Researcher: The binder covers a patch of loops, helices and strands on an Actinomycetes ATP-hydrolyzing DNA topoisomerase, where charged and hydrophobic side chains mix.

The target is: MHARIQARKTKEVTRRKNALESASMPSKLSDCQPGNDDIAELFIVEGDSALGTAKAARNSAFQALLPIRGKILNVQKASLAQMLSNKECASIIQVIGAGSGASFDIETARYNKIIMMTDADVDGAHIRTLLLTLFYRYMRPLVEAGHVYAAVPPLHRIALAGARKGEYIYTYSDDELAGRLAQLDAEHIPYADDIQRYKGLGEMDANQLADTTMDPRTRLLRRIRMEDAAQANDVFSLLMGDEVPPRRQFIVDNADDFDRSKIDT

The starting nanobody is: QVQLQESGGGLVQAGGSLRLSCAASGFTVSVVTMGWYRQAPGKEREFVAWISFRGRLKYADSVKGRFTISRDNAKNTVYLQMNSLKPEDTAVYYCARLDDLLDLEEAYWGQGTQVTVSS

In silico complex, binder last:
């Protein structure tokens, strides 16, 4: 009985969504093809600078892109009411399609994964804090069920040379870079003298962005846990409460030492 | 911590039925994609069925019409009802939480339960 009712409800929601989809969605959304909802991914891309590259890098069959403007989300005095009326936040809620707050319904979500694709710098970390606060406050079941991720872009690229010219090795920390260079030296594998260091997503071409950040087979993602989102919410509340924001990078990626007693109950 | 515990396997004659259960803890089965895979000796693990986070059902062609995946949200349990069993259904059956249907390296697996179908 309940499963049949839920199936009928879902079919009705899907039908209405399809009839209104192009008319009601933000024009800046580069949506994926319909019919792949169980594997569909929404990339929330910081700013327009990386958007063109991401459009070329994505698989449009199941990967959608929604650009956001970090400046608008980075309003440190924003109240919850201002945050809900913010066009960027409203677009995210609308695009995900599952409602918000008490009306949230994961069965109507248009995507299986929500992936924050921001730069690895302090500004990117700030944007992730704002997005996590939005998810935690208004779409918490997405975080509880593990549907929210952060993309982990590379920091370095080693270009191989000689017999392996055209091959690349991407590394994601200074320690990893040092280890890979030592391994290449020990194996006498030549590589270019200058190591490309990435300061942001905008420095990658489409193939690089696909291989390191978007293609499910080769990318690195970090799943956002409830404690990550709760911590982001605490930081955001401090900024609003004190009206004097702390200027430290939010540690969304620090996951190894936390209390698991309330995560999965 | 995500934990999956399969049960209900055993020996059954061809044409018979079994119901496998997968009790989940550490998460809610109704908000994620859950599935069943199987692995016969010397073979790769293969897809059997899944129920998506949206409630959509999928089956491998080899089991369509014979197997039914379902879930009981009150018990936080996923089931695989297996009817009209054939000797080729003999395998270890694994319950999985499938966070990415395109990348099984992200999946969480149970220990498996043996199903043996005698001719």
């Amino acid at each position: 009985m309940h499963a049949r009712i839920q199936a009928r409800k879902t079919k009705e929601v899907t039908r209405r969504k399809n009839a209104l989809e192009s008319a009601s969605m933000p024009s800046k959304l580069s949506d994926c093809q319909p019919g792949n909802d169980d594997i569909a991914e929404l990339f929330i891309v910081e700013g327009d600078s990386a958007l063109g590259t991401a459009k070329a890098a994505r698989n449009s069959a199941f990967q959608a892109l929604l650009p956001i403007r970090g400046k608008i989300l980075n309003v440190q005095k924003a109240s919850l009411a201002q945050m809900l009326s913010n066009k960027e936040c409203a677009s995210i809620i609308q695009v995900i399609g599952a409602g918000s707050g008490a009306s949230f319904d994961i069965e109507t979500a248009r995507y299986n994964k929500i992936i924050m694709m921001t730069d690895a710098d302090v500004d990117g970390a700030h944007i992730r804090t704002l997005l996590l606060t939005l998810f935690y406050r208004y779409m918490r079941p997405l975080v509880e069920a593990g549907h929210v991720y952060a993309a982990v872009p590379p920091l370095h690229r080693i270009a191989l040379a000689g017999a392996r010219k055209g091959e690349y090795i991407y590394t994601y920390s200074d320690d990893e870079l040092a280890g890979r260079l030592a391994q290449l030296d020990a194996e006498h594998i030549p590589y270019a003298d200058d190591i490309q260091r990435y300061k942001g997503l905008g420095e990658m071409d489409a193939n690089q962005l696909a291989d390191t950040t978007m293609d499910p087979r080769t990318r690195l993602l970090r799943r956002i846990r409830m404690e990550d989102a709760a911590q982001a919410n605490d930081v955001f509340s401090l900024l609003m409460g004190d009206e004097v924001p702390p200027r430290r990078q939010f540690i969304v990626d620090n996951a190894d030492d936390f209390d698991r007693s309330k995560i999965d109950t | 911590q995500v934990q999956l515990q399969e049960s209900g396997g055993g020996l059954v004659q061809a044409g018979g039925s079994l119901r496998l259960s997968c009790a989940a803890s550490g998460f809610t089965v109704s908000v994620v994609t859950m599935g069943w895979y199987r692995q016969a000796p010397g073979k790769e693990r293969e897809f059997v069925a899944w129920i998506s986070f949206r409630g959509r059902l999928k089956y491998a062609d080899s089991v369509k019409g014979r197997f039914t995946i379902s879930r009981d949200n009150a018990k936080n349990t996923v089931y695989l009802q297996m009817n009209s069993l054939k000797p080729e259904d003999t395998a270890v059956y694994y319950c999985a939480r499938l966070d990415d249907l395109l990348d099984l390296e992200e999946a969480y697996w149970g220990q498996g339960t043996q199903v043996t179908v005698s001719s």

Modeller: All structures and binding changes here are computed, with no measurement to confirm them. Numbering runs sequentially along each chain, without an antibody scheme.

Researcher: In the binder's CDR3, Arg97 hydrogen-bonds to the backbone of target Ala145 and lies near the like-charged target Arg223. Would R97Y hurt the binder's grip?

Modeller: Yes, it is predicted to weaken binding, so the start remains the running best. No reliable pose emerges, but losing that hydrogen bond may cost more than relieving repulsion saves.

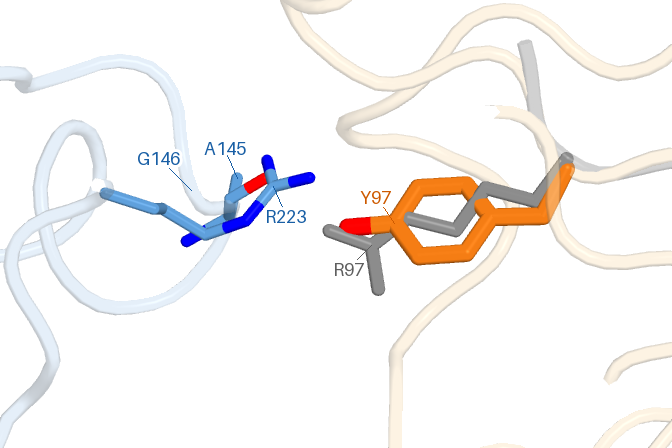
R97Y, overlaid on the earlier pose near target Ala145 and Arg223, with the old side chain gray, the new orange and target residues blue. Throughout, dashed lines are the polar contacts of just the one model drawn; the description keeps to bonds found in a majority of the models.

Researcher: CDR2's Arg54 packs and forms a salt bridge with target Asp37, bonds to the target's Glu107 and Ala109 backbones, and sits near its Lys17. Which direction does binding move with R54K?

Modeller: Upward, in the prediction, making this the running best. Lysine gives up the salt bridge but keeps the packing and both backbone bonds. Its smaller charged tip may fit this site better.

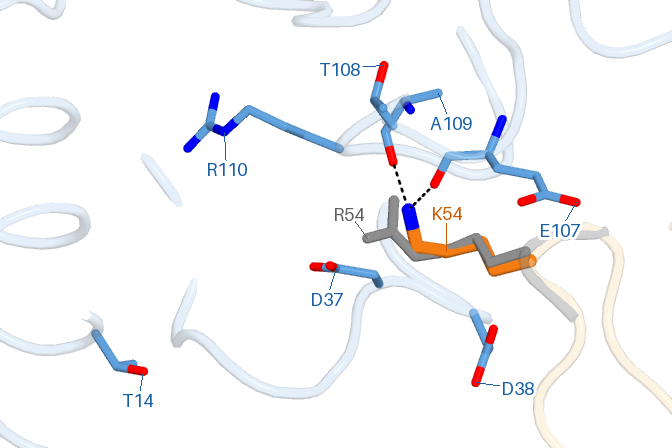
R54K beside target Asp37, Glu107 and Ala109.

Researcher: CDR1's Val32 rests against target Ala145. Does V32L improve binding, or is it a liability?

Modeller: It's a large predicted liability. The variant cannot be placed confidently, perhaps because the longer leucine crowds the target's helix.

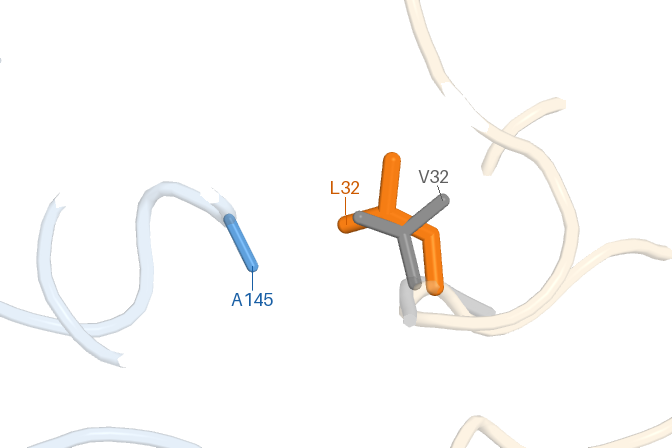
V32L beside target Ala145.

Researcher: CDR2's Arg56 forms a salt bridge with target Asp38. Does R56S reduce binding?

Modeller: No, predicted binding holds about level, and the running best keeps Arg56. Serine hydrogen-bonds to Asp38, suggesting that a neutral donor can stand in for the charge.

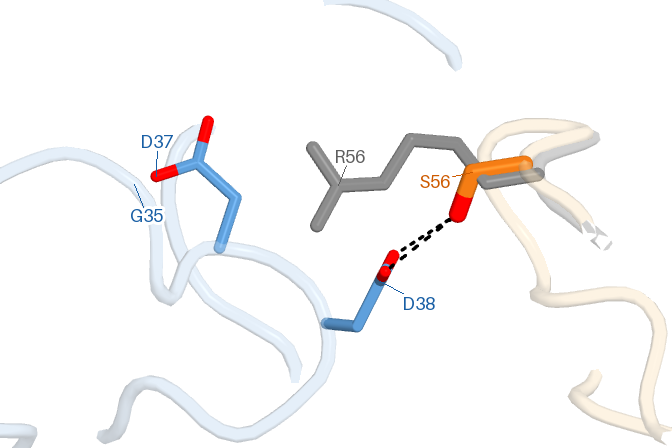
R56S near target Asp37 and Asp38.

Researcher: Back at binder Arg97, with its bond to target Ala145, does the R97E variant lose affinity?

Modeller: Yes, computed affinity falls sharply, and the pose is uncertain. Glutamate could in principle attract target Arg223, but it cannot donate a hydrogen bond to a backbone carbonyl, which may matter more.

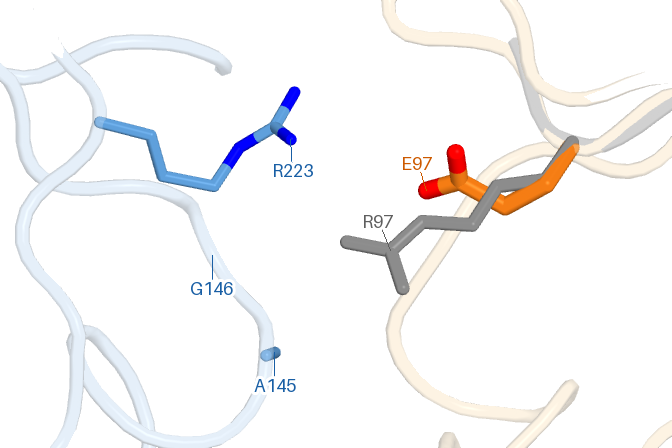
R97E, overlaid on the earlier pose near target Ala145 and Arg223.

Researcher: CDR2's Phe53 nestles among target Asp38, Ile106, Asn112 and His147. Is binding preserved, improved or reduced following F53W?

Modeller: Greatly reduced, by prediction. There is no dependable pose to inspect, though tryptophan's double ring is plausibly too large for the space.

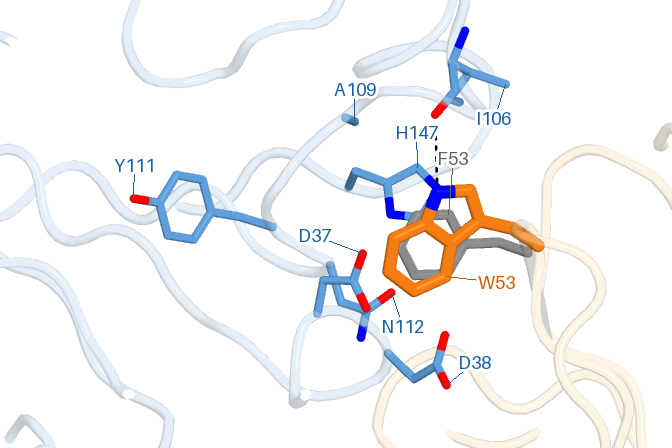
F53W among target Asp38, Ile106, Asn112 and His147.

Researcher: Would F53N, replacing that same packed ring with a small amide, hurt the grip?

Modeller: Yes, it is expected to weaken binding severely. Its placement is unresolved, but asparagine probably cannot replace the ring's broad nonpolar surface.

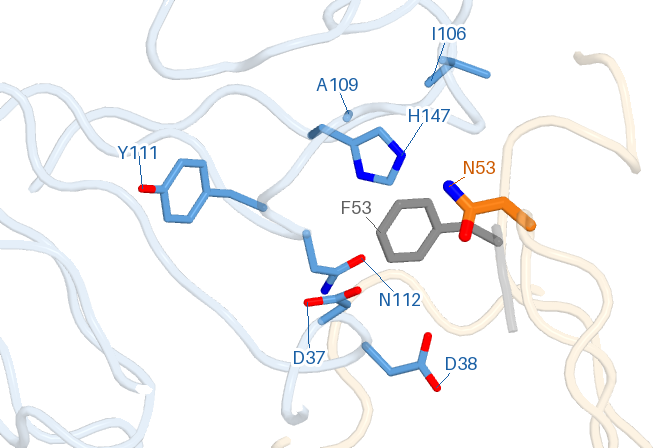
F53N among target Ile106, Asn112 and His147.

Researcher: This round returns to binder Arg56 and its salt bridge with target Asp38. Which way does binding move with R56N?

Modeller: Upward, as modelled, and the running best becomes R54K/R56N. Asparagine both hydrogen-bonds to Asp38 and packs against it, which may be its advantage over serine. The binder's framework Arg71 also gains a salt bridge with target Glu107, so the benefit may not be entirely local.

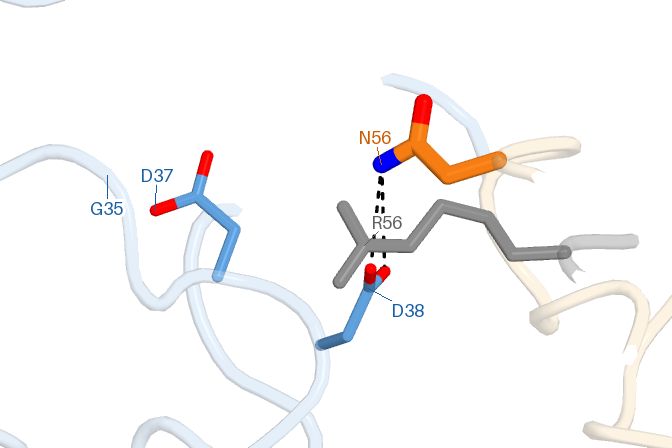
R56N near target Asp37 and Asp38.

Researcher: F53Q puts a longer amide where the binder's ring meets target Ile106 and its neighbours. Is that an improvement or a liability?

Modeller: A major liability, the prediction says, with no trustworthy pose. Glutamine reaches farther than asparagine, but a flexible polar chain seems a poor substitute for a flat ring.

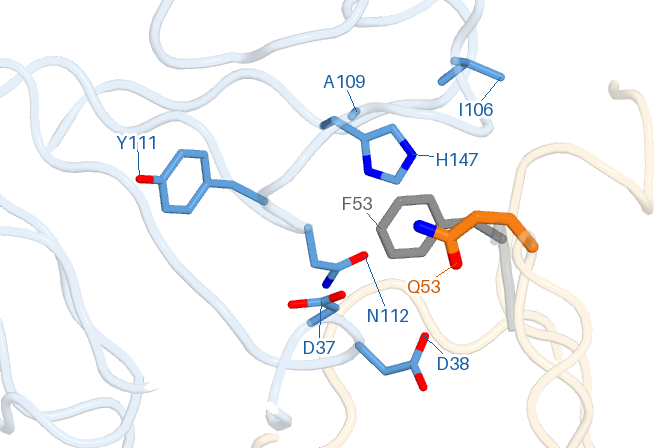
F53Q among target Ile106, Asn112 and His147.

Researcher: F53Y adds just a hydroxyl to the ring lying against target Asp38, Ile106, Asn112 and His147. Does it reduce binding?

Modeller: Yes, predicted binding drops steeply. Tyrosine keeps the packing except against Asp38, and hydrogen-bonds to the backbone of target Tyr111. The hydroxyl may shift the ring, but these contacts don't explain so large a loss.

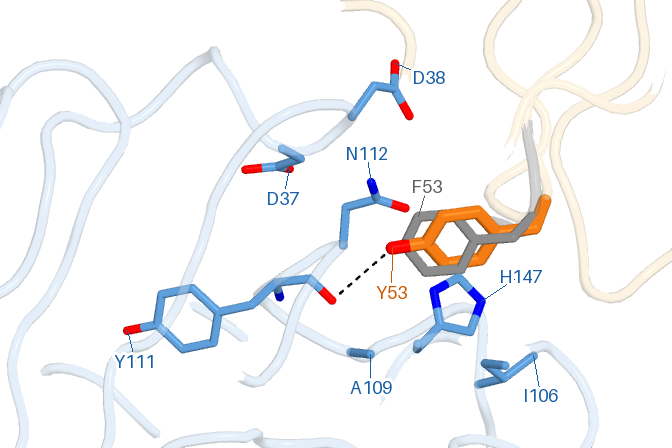
F53Y among target Asp38, Ile106, Tyr111, Asn112 and His147.

Researcher: CDR3's Asp103 only grazes target Pro216. Does the D103N variant lose affinity?

Modeller: No, it gains predicted affinity, and the mutation joins the running best. Asparagine settles against Pro216 and hydrogen-bonds to its backbone. The likely reason is that an amide can donate to a carbonyl, whereas a carboxylate cannot.

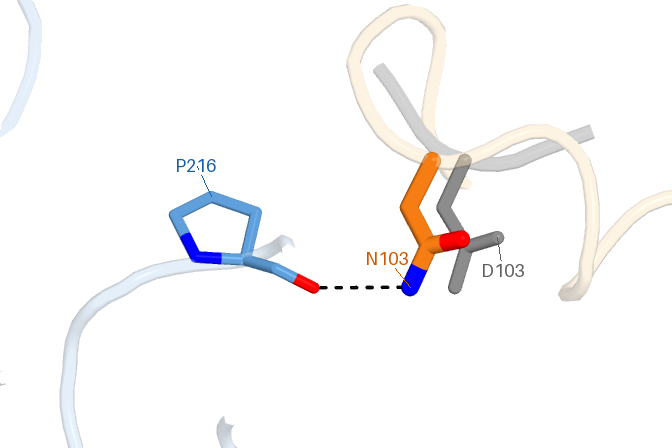
D103N beside target Pro216.

Researcher: CDR3's Tyr108 hydrogen-bonds to target Arg223. Is binding preserved, improved or reduced following Y108D?

Modeller: Reduced, as computed. Despite a charge that complements arginine, aspartate makes no lasting contact with the target. It is probably too short to reach.

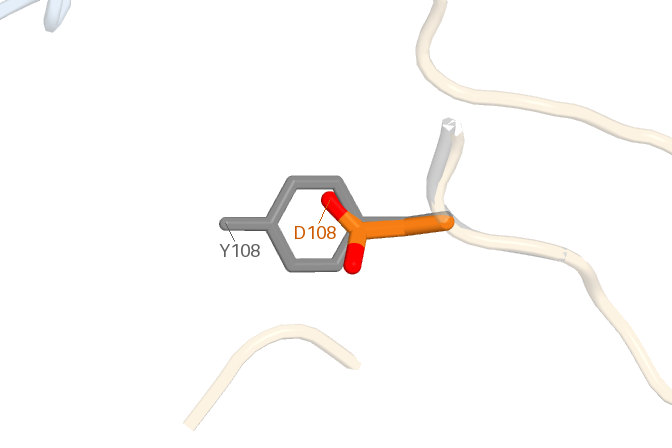
Y108D, with the old binder overlaid on the new pose.

Researcher: CDR2's Ser52 lies against target Asp38 and hydrogen-bonds to it. Would S52N hurt the grip?

Modeller: Yes, modelled binding is far weaker, and no convincing pose appears. Asparagine can donate hydrogen bonds too, so its extra bulk is the likelier problem.

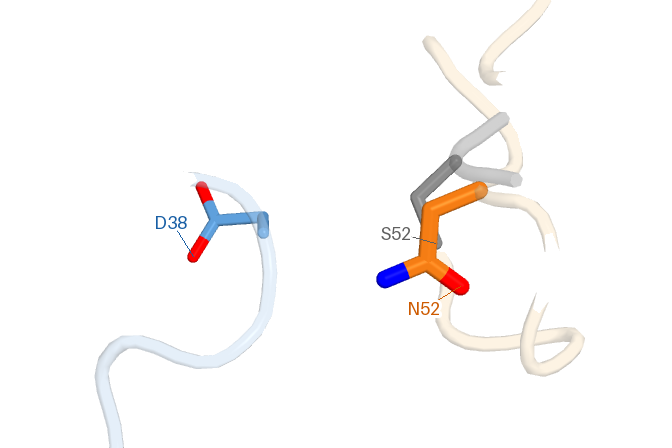
S52N beside target Asp38.

Researcher: R97I makes the binder position bonded to target Ala145 hydrophobic. Which direction does binding move?

Modeller: Far downward, in the prediction, with the pose again unsettled. Like tyrosine and glutamate, isoleucine presumably cannot reproduce arginine's long, flexible reach to that backbone with a donor.

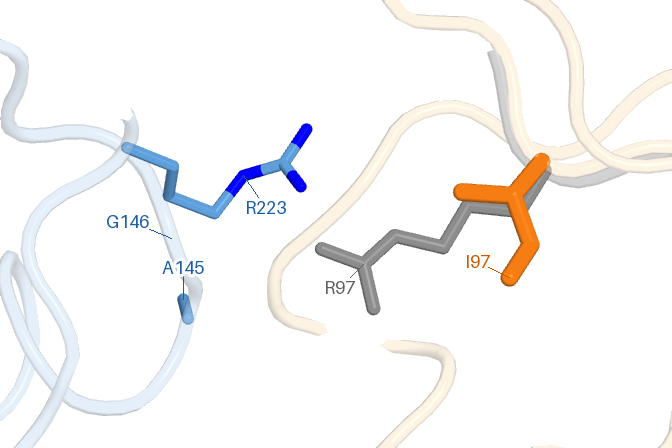
R97I, overlaid on the earlier pose near target Ala145 and Arg223.

Researcher: F53L keeps a hydrophobic side chain where the binder's ring touches target Asp38, Ile106, Asn112 and His147. Does it improve binding, or is it a liability?

Modeller: It's a severe predicted liability. No reliable pose shows the contacts, but hydrophobicity alone appears insufficient without phenylalanine's size and flat shape.

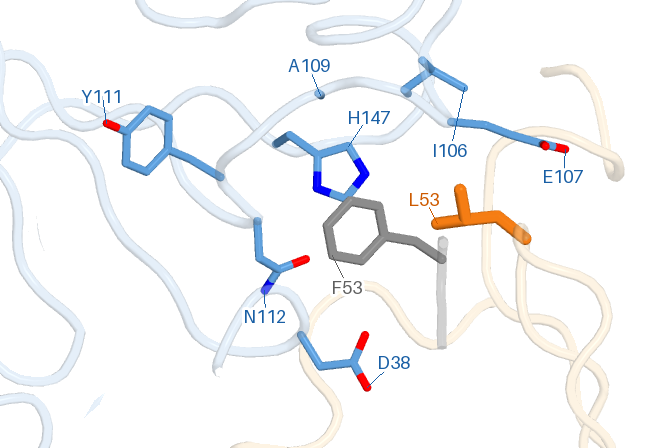
F53L among target Asp38, Ile106, Asn112 and His147.

Researcher: Binder Lys54 leans on target Asp37 and bonds to the target's Glu107 and Ala109 backbones. Does the reversal K54R reduce binding?

Modeller: Yes, it reduces predicted binding, so lysine stays. Arginine recovers the Asp37 salt bridge and keeps the packing and the Ala109 bond, but loses the Glu107 bond. Fit against the backbone may count for more than the charge pair.

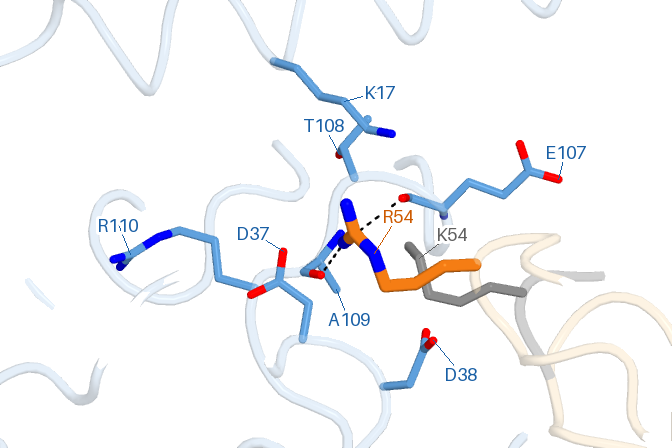
K54R near target Asp37, Glu107 and Ala109.

Researcher: Which design ranks highest overall?

Modeller: R54K/R56N/D103N, which is predicted to bind far better than the start, with a confidently modelled interface.

Its sequence is: QVQLQESGGGLVQAGGSLRLSCAASGFTVSVVTMGWYRQAPGKEREFVAWISFKGNLKYADSVKGRFTISRDNAKNTVYLQMNSLKPEDTAVYYCARLDDLLNLEEAYWGQGTQVTVSS

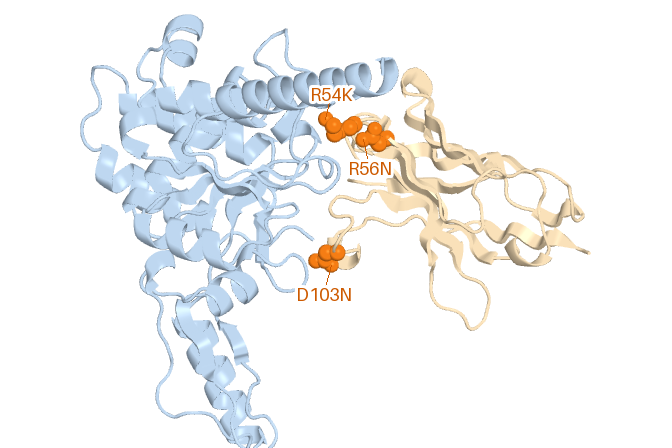
The whole complex, with the target pale blue, the binder pale orange and the R54K/R56N/D103N side chains as orange spheres.

Researcher: What does this target want from a binder?

Modeller: The predictions favor a closely fitted CDR2. That means phenylalanine at 53 against target Ile106, Asn112 and His147, lysine at 54 for the target's backbone, and the neutral donors Ser52 and Asn56 joining Trp50 around target Asp38.

In CDR3 they favor donors to the target's backbone, Arg97 for Ala145 and Asn103 for Pro216, with Tyr108 long enough to reach target Arg223. Other modelled contacts go untested by mutation: binder Val31, Leu101 and Leu102 supply hydrophobic packing, while Arg71, Asp99, Asp100 and Glu106 pair with target Glu107, Arg223, Arg219 and Lys113, respectively.

They disfavor replacing binder Phe53 or Arg97, adding bulk at 32 or 52, and choosing a residue merely because an opposite charge lies nearby on the target.